# Nanobody variants against the bacterial UPF0434 protein PYK22_02866

Target sequence: MAISKELLEILVCPLCKTKVELKPDGSGLKCAQCKRVYPIRDDIPVMLIDEAQIEDDQPQVSSGTAS

Starting nanobody, numbered sequentially along the chain: QVKLEESGGGLVQAGRSLRLSCAASEHLSENSVDGWFRQAPGKERESVAVINYDGDRISYADSVKGRFTISRDNAKKTLYLQMNSLKPEDTAVYYCAAFDLGYRLPWSWGQGTQVTVSS

Predicted complex (target, then binder):
Amino acid sequence: MAISKELLEILVCPLCKTKVELKPDGSGLKCAQCKRVYPIRDDIPVMLIDEAQIEDDQPQVSSGTAS
Amino acid sequence: QVKLEESGGGLVQAGRSLRLSCAASEHLSENSVDGWFRQAPGKERESVAVINYDGDRISYADSVKGRFTISRDNAKKTLYLQMNSLKPEDTAVYYCAAFDLGYRLPWSWGQGTQVTVSS
């Protein structure tokens, strides 16, 4: 089942403490401040910094190292 | 591991109030989000109200805004739903739920409590 509207309204980025938005394709929840996208697994948001990817597909180098 | 048990349901006349309680078997995580959901016969389960651990972020379904109030008492491990100005359309089985935003624990659901509102 998709994440409910009510749940989305209360979710915040664990790092920035700002509201996250559901990506249009439903692949994750994006923080506009830090650009992290948090995954959704089994209709449960995974609000962990270690599980998030920065939306920008061009990280500092090709290895995908977080910095 | 967290067990949830709803109580406070029953038969009430339209316009009256009812308070539901949800007791947790152990303390919920600071990363948990909790809520009340309901399912009327032949309908999908829908969210009614959601609250974060600290109680400072709350959201309500449009159909219950201004009539229902969610709250929590973390010392008592209890979640509440105050339902005022009840309507026959509020008739449903009400479930409480808790889930960990870190995906460390599966969703926990109660068994549900029946609320019936007669006109």

All structures and effects on binding described here are computed predictions, not measurements.

## Arg57 to Thr and Tyr103 to Phe

With Arg57 to Thr and Tyr103 to Phe, the nanobody is predicted to bind more weakly than the starting design, which serves as the reference. Arg57 in CDR2 hydrogen-bonds to the backbone of target Glu9 and Ile10 and lies against Ile10 and Val12, whereas Tyr103 in CDR3 only grazes target Ile44. The variant has no reliable docked structure. Threonine's shorter reach is a plausible cause, although the replacements are not separated.

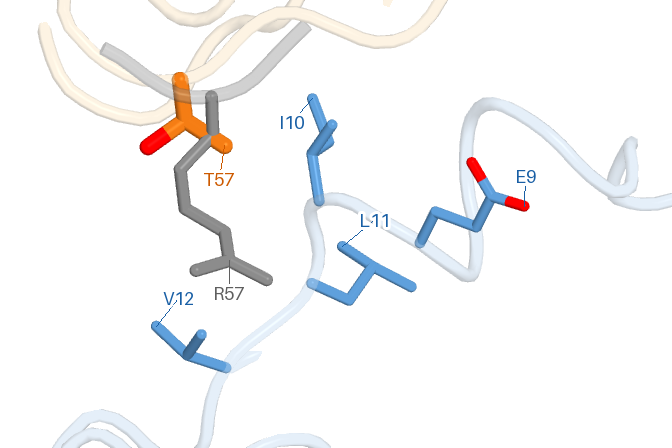
Arg57 to Thr near target Glu9, Ile10, Leu11 and Val12, with the old side chain gray, the new one orange and target residues blue. These views use one predicted model apiece and draw its polar contacts as dashes; only those that persist from model to model count as bonds in the text.

## Ile58 to Leu and Arg104 to Ile

Combining Ile58 to Leu with Arg104 to Ile is predicted to be harmless. Either side chain at CDR2 position 58 just brushes target Ile10. In CDR3, Ile104 exchanges arginine's marginal contact with target Leu48 for packing against Arg41 and Val46. That added contact brings no net gain, and the reference stays.

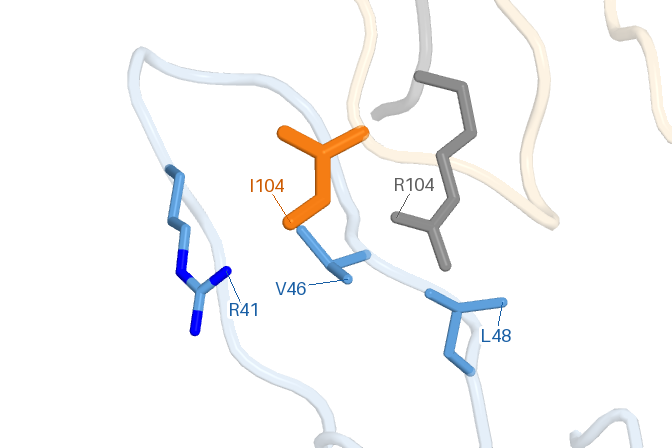
Arg104 to Ile, with target Arg41, Val46 and Leu48.

## Phe99 to Asp and Gly102 to Lys

The CDR3 variant carrying Phe99 to Asp and Gly102 to Lys scores level with the reference and is not kept. Phe99 rests on target Leu7, while Asp99 makes only a glancing contact with Ile44. Lys102 packs against target Leu48, which glycine hardly reaches. A loss at one position may offset a gain at the other.

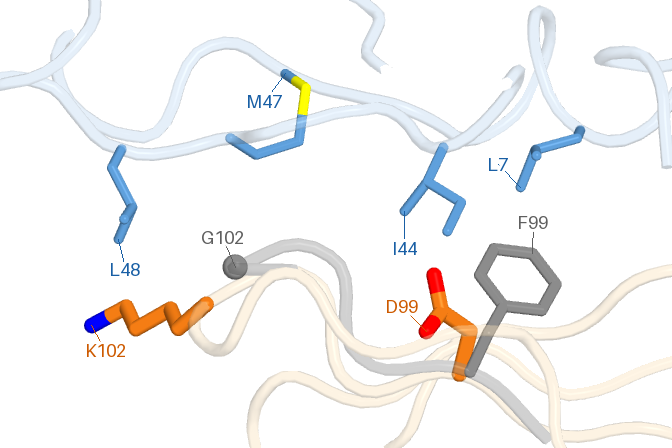
Phe99 to Asp and Gly102 to Lys, with target Leu7, Ile44, Met47 and Leu48.

## Ser59 to Phe

Ser59 to Phe in CDR2 is predicted to be harmful. The serine sits against Glu6 and Glu9 of a target helix and hydrogen-bonds to Glu9. With phenylalanine, the complex cannot be modelled with confidence. A bulky ring with no hydrogen-bond donor probably fits poorly beside these two carboxylates.

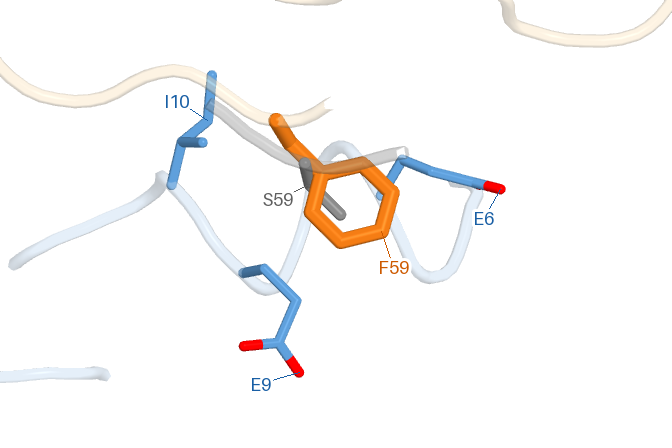
Ser59 to Phe, with target Glu6, Glu9 and Ile10.

## Arg104 to Tyr

Arg104 to Tyr is predicted to leave binding about the same, so the reference is retained. Tyrosine lies against target Val46, where arginine only skims Leu48. Like the earlier isoleucine, it adds packing without a clear benefit, suggesting that this interface depends little on position 104.

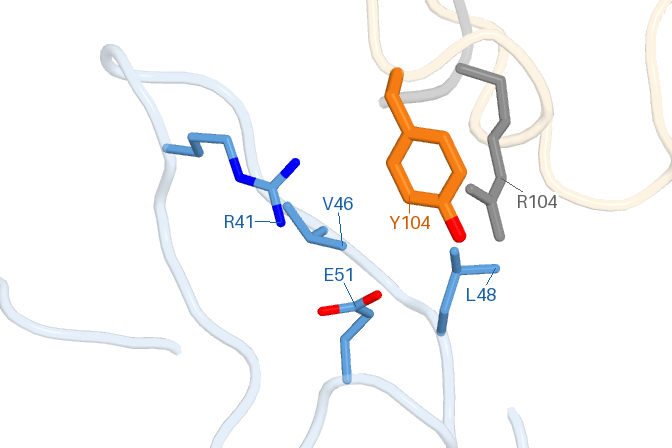
Arg104 to Tyr, with target Arg41, Val46, Leu48 and Glu51.

## Val50 to Asn, Asp100 to Ile and Leu101 to Lys

Together, Val50 to Asn, Asp100 to Ile and Leu101 to Lys score far below the reference. Val50 in CDR2 packs against target Glu6, Leu7 and Ile10. Leu101 in CDR3 contacts target Leu11 and Met47 and forms a backbone-to-backbone hydrogen bond with Met47, while Asp100 has no consistent partner. No dependable binding arrangement remains. Placing polar or charged groups on two largely hydrophobic patches is the likely problem, but individual contributions are unknown.

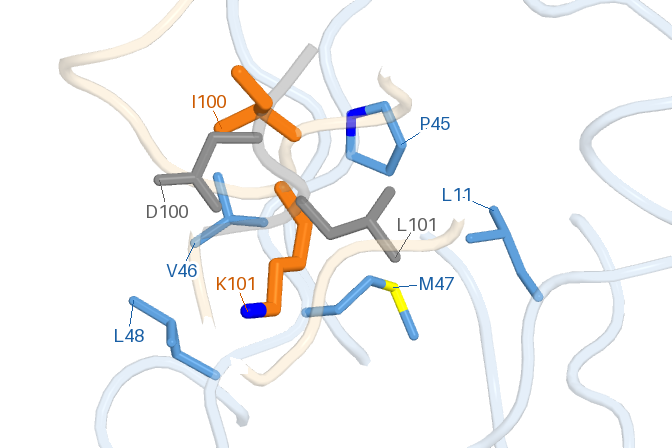
Leu101 to Lys and Asp100 to Ile, with target Leu11, Pro45, Val46, Met47 and Leu48.

## Ile51 to Tyr, Ile58 to Val and Trp107 to Arg

A variant with Ile51 to Tyr, Ile58 to Val and Trp107 to Arg is predicted to bind more weakly. Both CDR2 isoleucines lie at the fringe of target Ile10, and Trp107 in CDR3 covers target Ile44. The variant's placement is uncertain. Arginine may be a poor substitute for the broad nonpolar face of tryptophan, or the larger ring at position 51 may disturb CDR2.

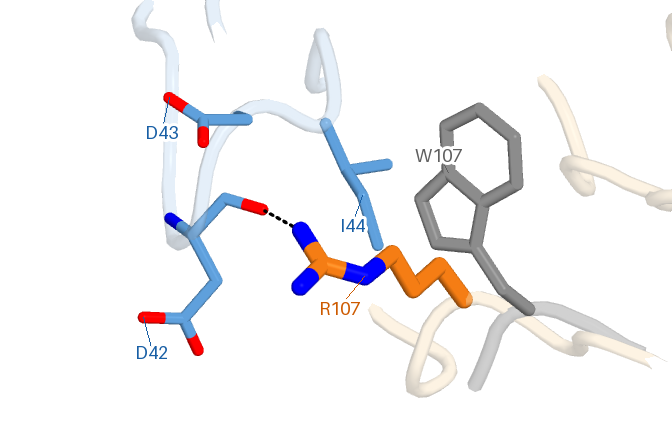
Trp107 to Arg, with target Asp42, Asp43 and Ile44.

## Arg57 to Leu, Ser59 to Lys and Phe99 to Tyr

The combination of Arg57 to Leu, Ser59 to Lys and Phe99 to Tyr scores below the reference. It gives no trustworthy complex in which to examine the former contacts with target Glu6, Leu7, Glu9, Ile10 and Val12. Leucine's side chain cannot supply arginine's hydrogen bonds, and lysine may be too long for position 59 despite complementing the nearby glutamates in charge. The added hydroxyl at position 99 cannot be judged separately.

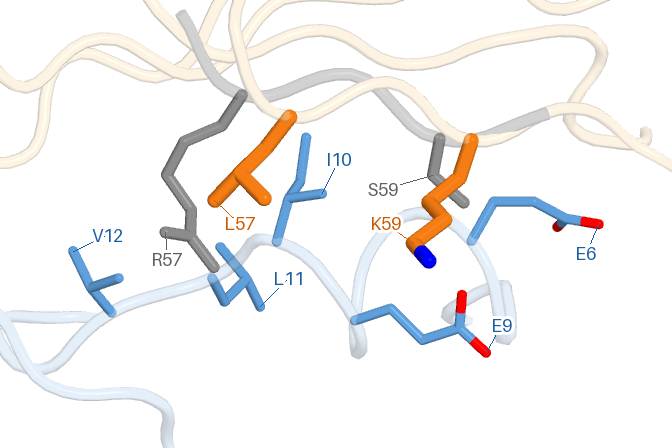
Ser59 to Lys and Arg57 to Leu, with target Glu6, Glu9, Ile10, Leu11 and Val12.

## Val33 to Met, Ser59 to Asn and Arg104 to Met

Introducing Val33 to Met, Ser59 to Asn and Arg104 to Met is predicted to be harmful. In the reference, Val33 of CDR1 fits against target Leu7 and Ile10, Ser59 bonds to Glu9, and Arg104 is peripheral. The variant does not dock convincingly. Since position 104 has tolerated other uncharged residues, crowding of the target helix by Met33 or Asn59 seems the likelier cause.

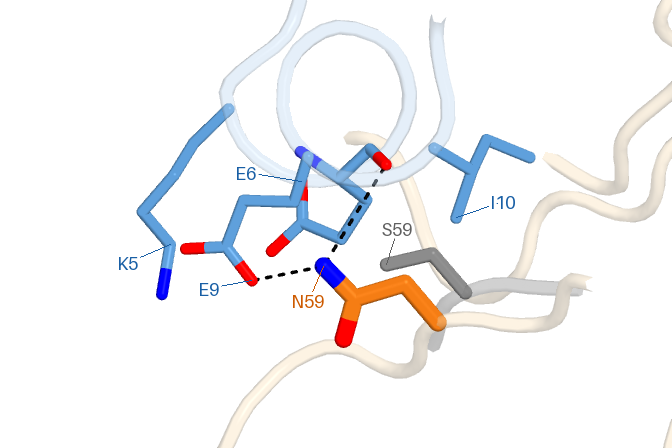
Ser59 to Asn, with target Lys5, Glu6, Glu9 and Ile10.

## Val33 to Gly and Ser59 to Ile

With Val33 to Gly and Ser59 to Ile, the nanobody is predicted to bind more weakly, and its position on the target is poorly defined. Glycine removes the side chain that meets target Leu7 and Ile10. Isoleucine substitutes a branched hydrocarbon for the hydroxyl facing target Glu9. Either could account for the decline.

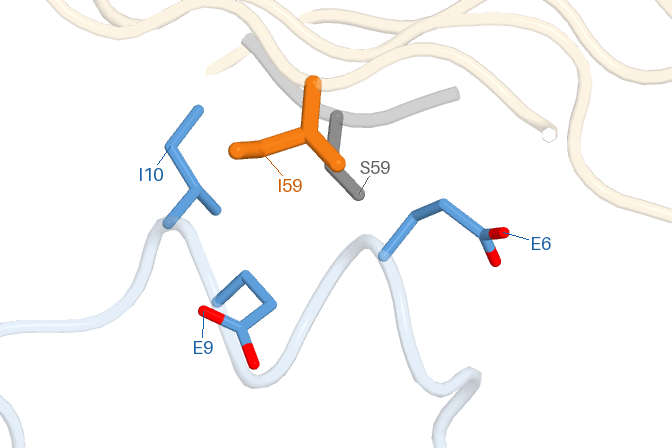
Ser59 to Ile, with target Glu6, Glu9 and Ile10.

## Ile58 to Leu, Gly102 to Asn and Tyr103 to Val

Ile58 to Leu, Gly102 to Asn and Tyr103 to Val are together predicted to be harmless. Leu58 keeps the faint contact with target Ile10, Asn102 gains packing against Leu48, and Val103 gives up tyrosine's slight touch on Ile44. The ring at position 103 thus appears dispensable, and reaching Leu48 does not guarantee a gain. The starting design remains the reference.

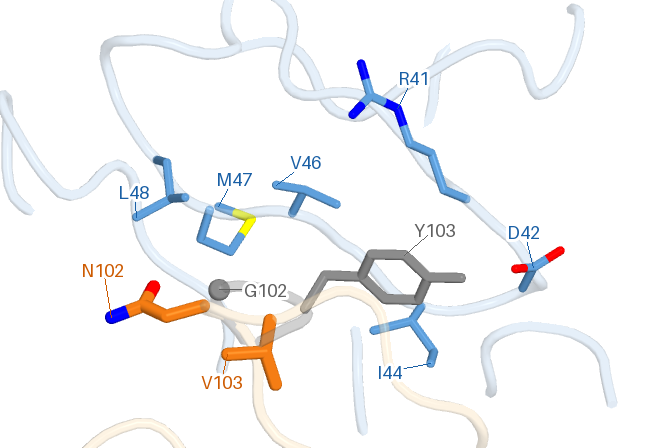
Gly102 to Asn and Tyr103 to Val, with target Arg41, Asp42, Ile44, Val46, Met47 and Leu48.

## Phe99 to Leu and Gly102 to His

The variant with Phe99 to Leu and Gly102 to His is predicted to bind more tightly and becomes the reference. Leu99 packs against target Ile44 and Pro45 instead of Leu7, and His102 rests on Leu48, which glycine scarcely contacts. Unlike the earlier aspartate and lysine pair, this one reaches Leu48 while keeping position 99 hydrophobic. That may explain the gain, though neither replacement is tested alone.

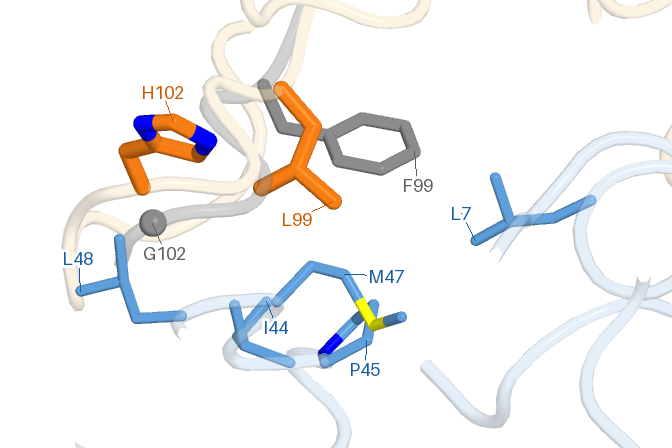
Phe99 to Leu and Gly102 to His, with target Leu7, Ile44, Pro45, Met47 and Leu48.

## Asn52 to Tyr

Asn52 to Tyr in CDR2 scores below the new reference. Both residues make only slight contact with target Ile10, but in the variant, binder Val50 loses its packing on target Leu7 and binder Ser59 its packing on Glu9. The larger ring appears to shift CDR2 against the helix without adding a useful contact.

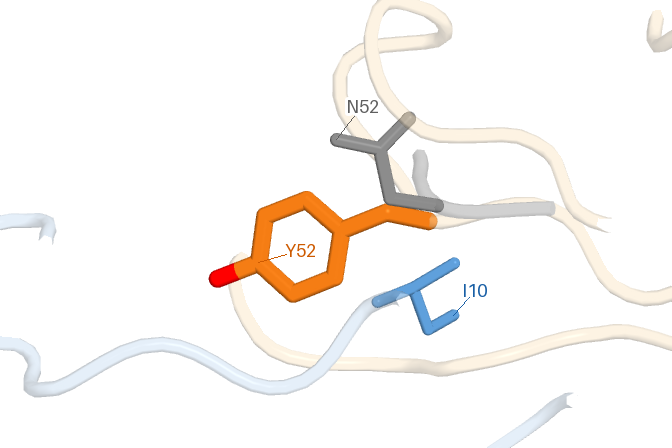
Asn52 to Tyr, with target Ile10.

## Arg57 to Ser and Leu105 to Ile

Pairing Arg57 to Ser with Leu105 to Ile is predicted to be harmful. Ser57 still meets target Ile10 but lacks arginine's contact with Val12 and its hydrogen bonds to the Glu9 and Ile10 backbone. CDR3 position 105 stays at the margin of target Ile44, while binder Leu99 loses its packing there. As with threonine and leucine, the result is consistent with a need for a long donor at position 57, though the CDR3 change may contribute.

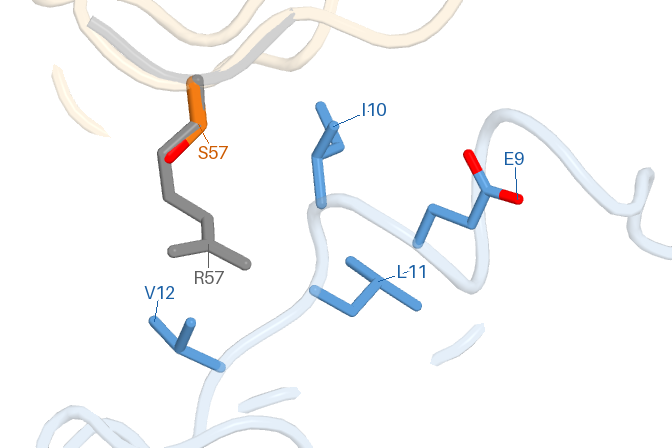
Arg57 to Ser, with target Glu9, Ile10, Leu11 and Val12.

## Ser59 to Asp, Leu99 to Phe and Arg104 to Asn

Ser59 to Asp, Leu99 to Phe and Arg104 to Asn yield a variant that is predicted to bind more weakly. Asp59 still lies against target Glu6 and Glu9, but replaces the hydrogen bond to Glu9 with a close approach of negative charges. The salt bridge from framework Asp62 to target Lys5 also disappears. Phe99 preserves leucine's contacts with target Ile44 and Pro45, and Asn104 removes a positive charge near target Arg41 while only skimming Arg41, Asp42 and Ile44. Repulsion at position 59 is the most evident explanation.

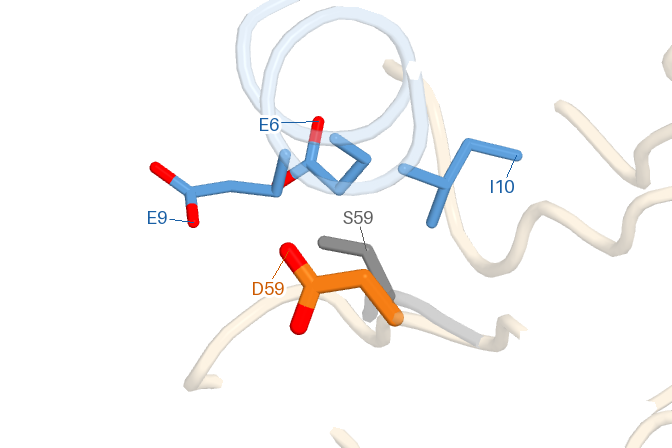
Ser59 to Asp, with target Glu6, Glu9 and Ile10.

## Leu99 to Ile and Leu101 to Ile

The double replacement Leu99 to Ile and Leu101 to Ile scores below the reference. Ile99 keeps target Ile44 but loses Pro45. Ile101 keeps its packing on target Met47 but loses both Leu11 and the backbone hydrogen bond to Met47. Hydrophobicity is essentially unchanged, so shape probably matters: isoleucine branches closer to the backbone and may restrict how CDR3 settles.

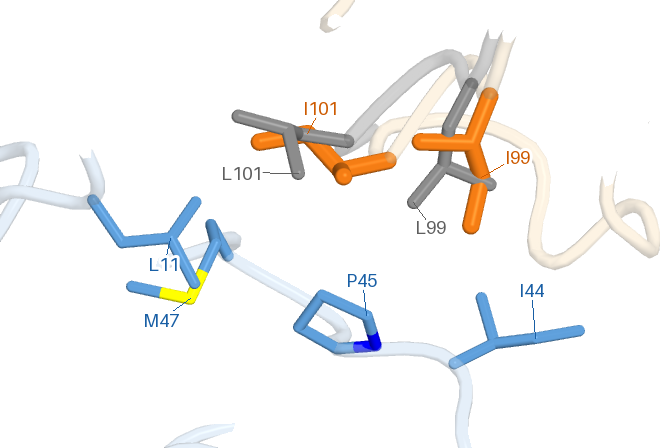
Leu101 to Ile and Leu99 to Ile, with target Leu11, Ile44, Pro45 and Met47.

## Tyr103 to Ser

Tyr103 to Ser is predicted to be helpful and is carried forward as the reference. Neither the tyrosine, in this background, nor the serine makes a persistent contact with the target, so contacts do not explain the gain. An indirect effect on CDR3 conformation is possible.

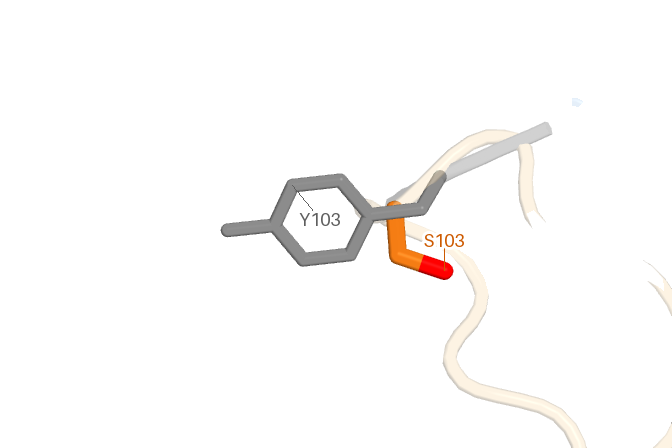
Tyr103 to Ser, with no target residue close enough to be drawn.

## Ser32 to Tyr, Asp54 to Gly and Arg104 to Tyr

Adding Ser32 to Tyr, Asp54 to Gly and Arg104 to Tyr gives a variant that is predicted to bind more tightly, and it becomes the reference. Positions 32 in CDR1 and 54 in CDR2 have no stable target contacts before or after. Arg104 by now forms a salt bridge with target Glu51 but sits near the like-charged Arg41. Tyr104 removes that repulsion, hydrogen-bonds to Glu51 and packs against Arg41, Val46 and Glu51, although binder His102 loses a hydrogen bond to the target Met47 backbone.

Tyrosine alone made no clear difference in the starting design. The gain may therefore depend on the altered CDR3, or come from the other two replacements.

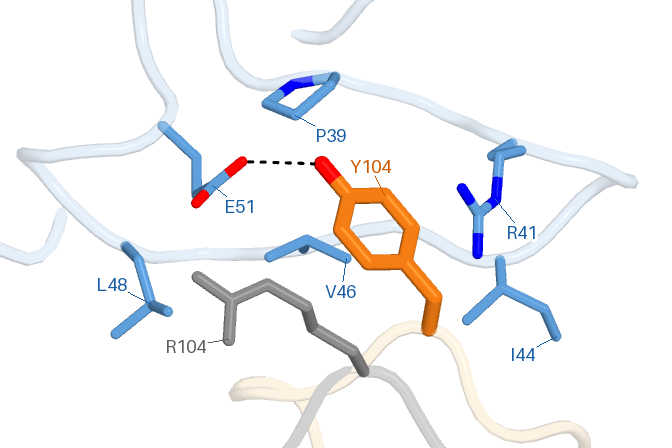
Arg104 to Tyr, with target Pro39, Arg41, Ile44, Val46, Leu48 and Glu51.

## Ile51 to Phe

Ile51 to Phe scores far below the reference and is rejected. Binder Ile51 has only a marginal contact with target Ile10, yet the variant has no reliable bound structure. Lost contact alone does not explain so large an effect. Together with the earlier variant containing Tyr51, it suggests that an aromatic ring here distorts the nanobody's own packing beneath CDR2.

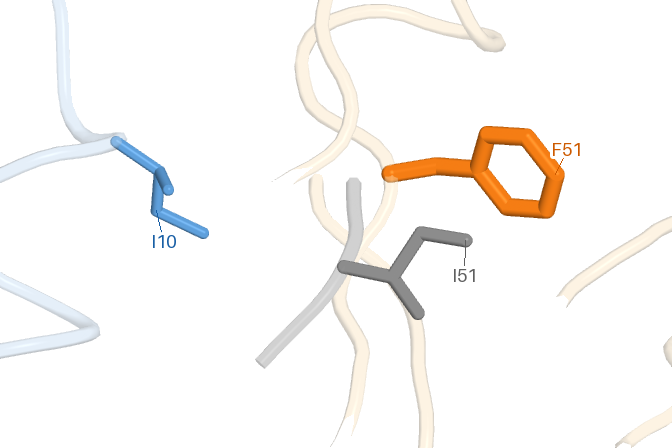
Ile51 to Phe, with target Ile10.

## The final design and the target's preferences

The best design carries Ser32 to Tyr, Asp54 to Gly, Phe99 to Leu, Gly102 to His, Tyr103 to Ser and Arg104 to Tyr. It scores far above the starting design, and its interface is modelled with confidence.

Final sequence: QVKLEESGGGLVQAGRSLRLSCAASEHLSENYVDGWFRQAPGKERESVAVINYGGDRISYADSVKGRFTISRDNAKKTLYLQMNSLKPEDTAVYYCAALDLHSYLPWSWGQGTQVTVSS

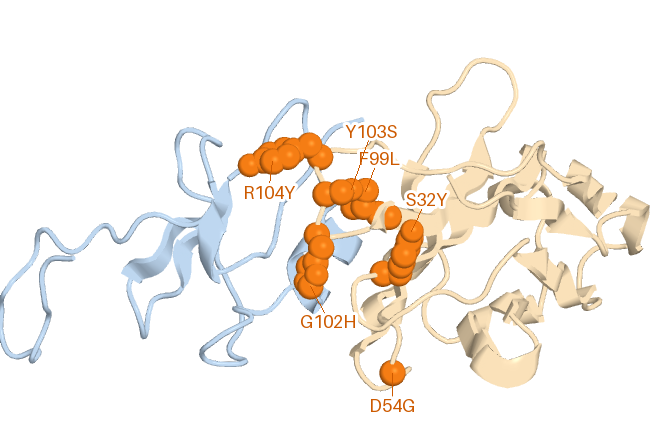
The final complex, with the target pale blue, the binder pale orange and side chains that differ from the start as orange spheres.

Along the target helix, the predictions favor keeping the original binder residues: compact valines at positions 33 and 50 against Leu7 and Ile10, a long arginine at 57 to reach the Glu9 and Ile10 backbone, and a small, uncharged serine at 59 beside Glu6 and Glu9. The framework adds a hydrogen bond from Ser47 to target Glu6, a salt bridge from Asp62 to target Lys5, and packing of Phe37, Arg45 and Trp109 around target Met1, although none of these is varied.

In CDR3, they favor leucine at 99 against target Ile44 and Pro45, and leucine at 101 against Leu11 and Met47, with its backbone bonded to Met47. Histidine at 102 covers target Leu48, and serine is preferred to tyrosine at 103. An uncharged tyrosine at 104 suits the site formed by target Arg41, Val46 and Glu51. Most of these preferences rest on combined replacements.

The predictions disfavor aromatic rings at binder positions 51, 52 and 59, even though the first two hardly meet the target. With less certainty, they also argue against shortening Arg57, placing a negative charge at 59, using isoleucine at 99 and 101, and putting polar or charged side chains at 50 and 101.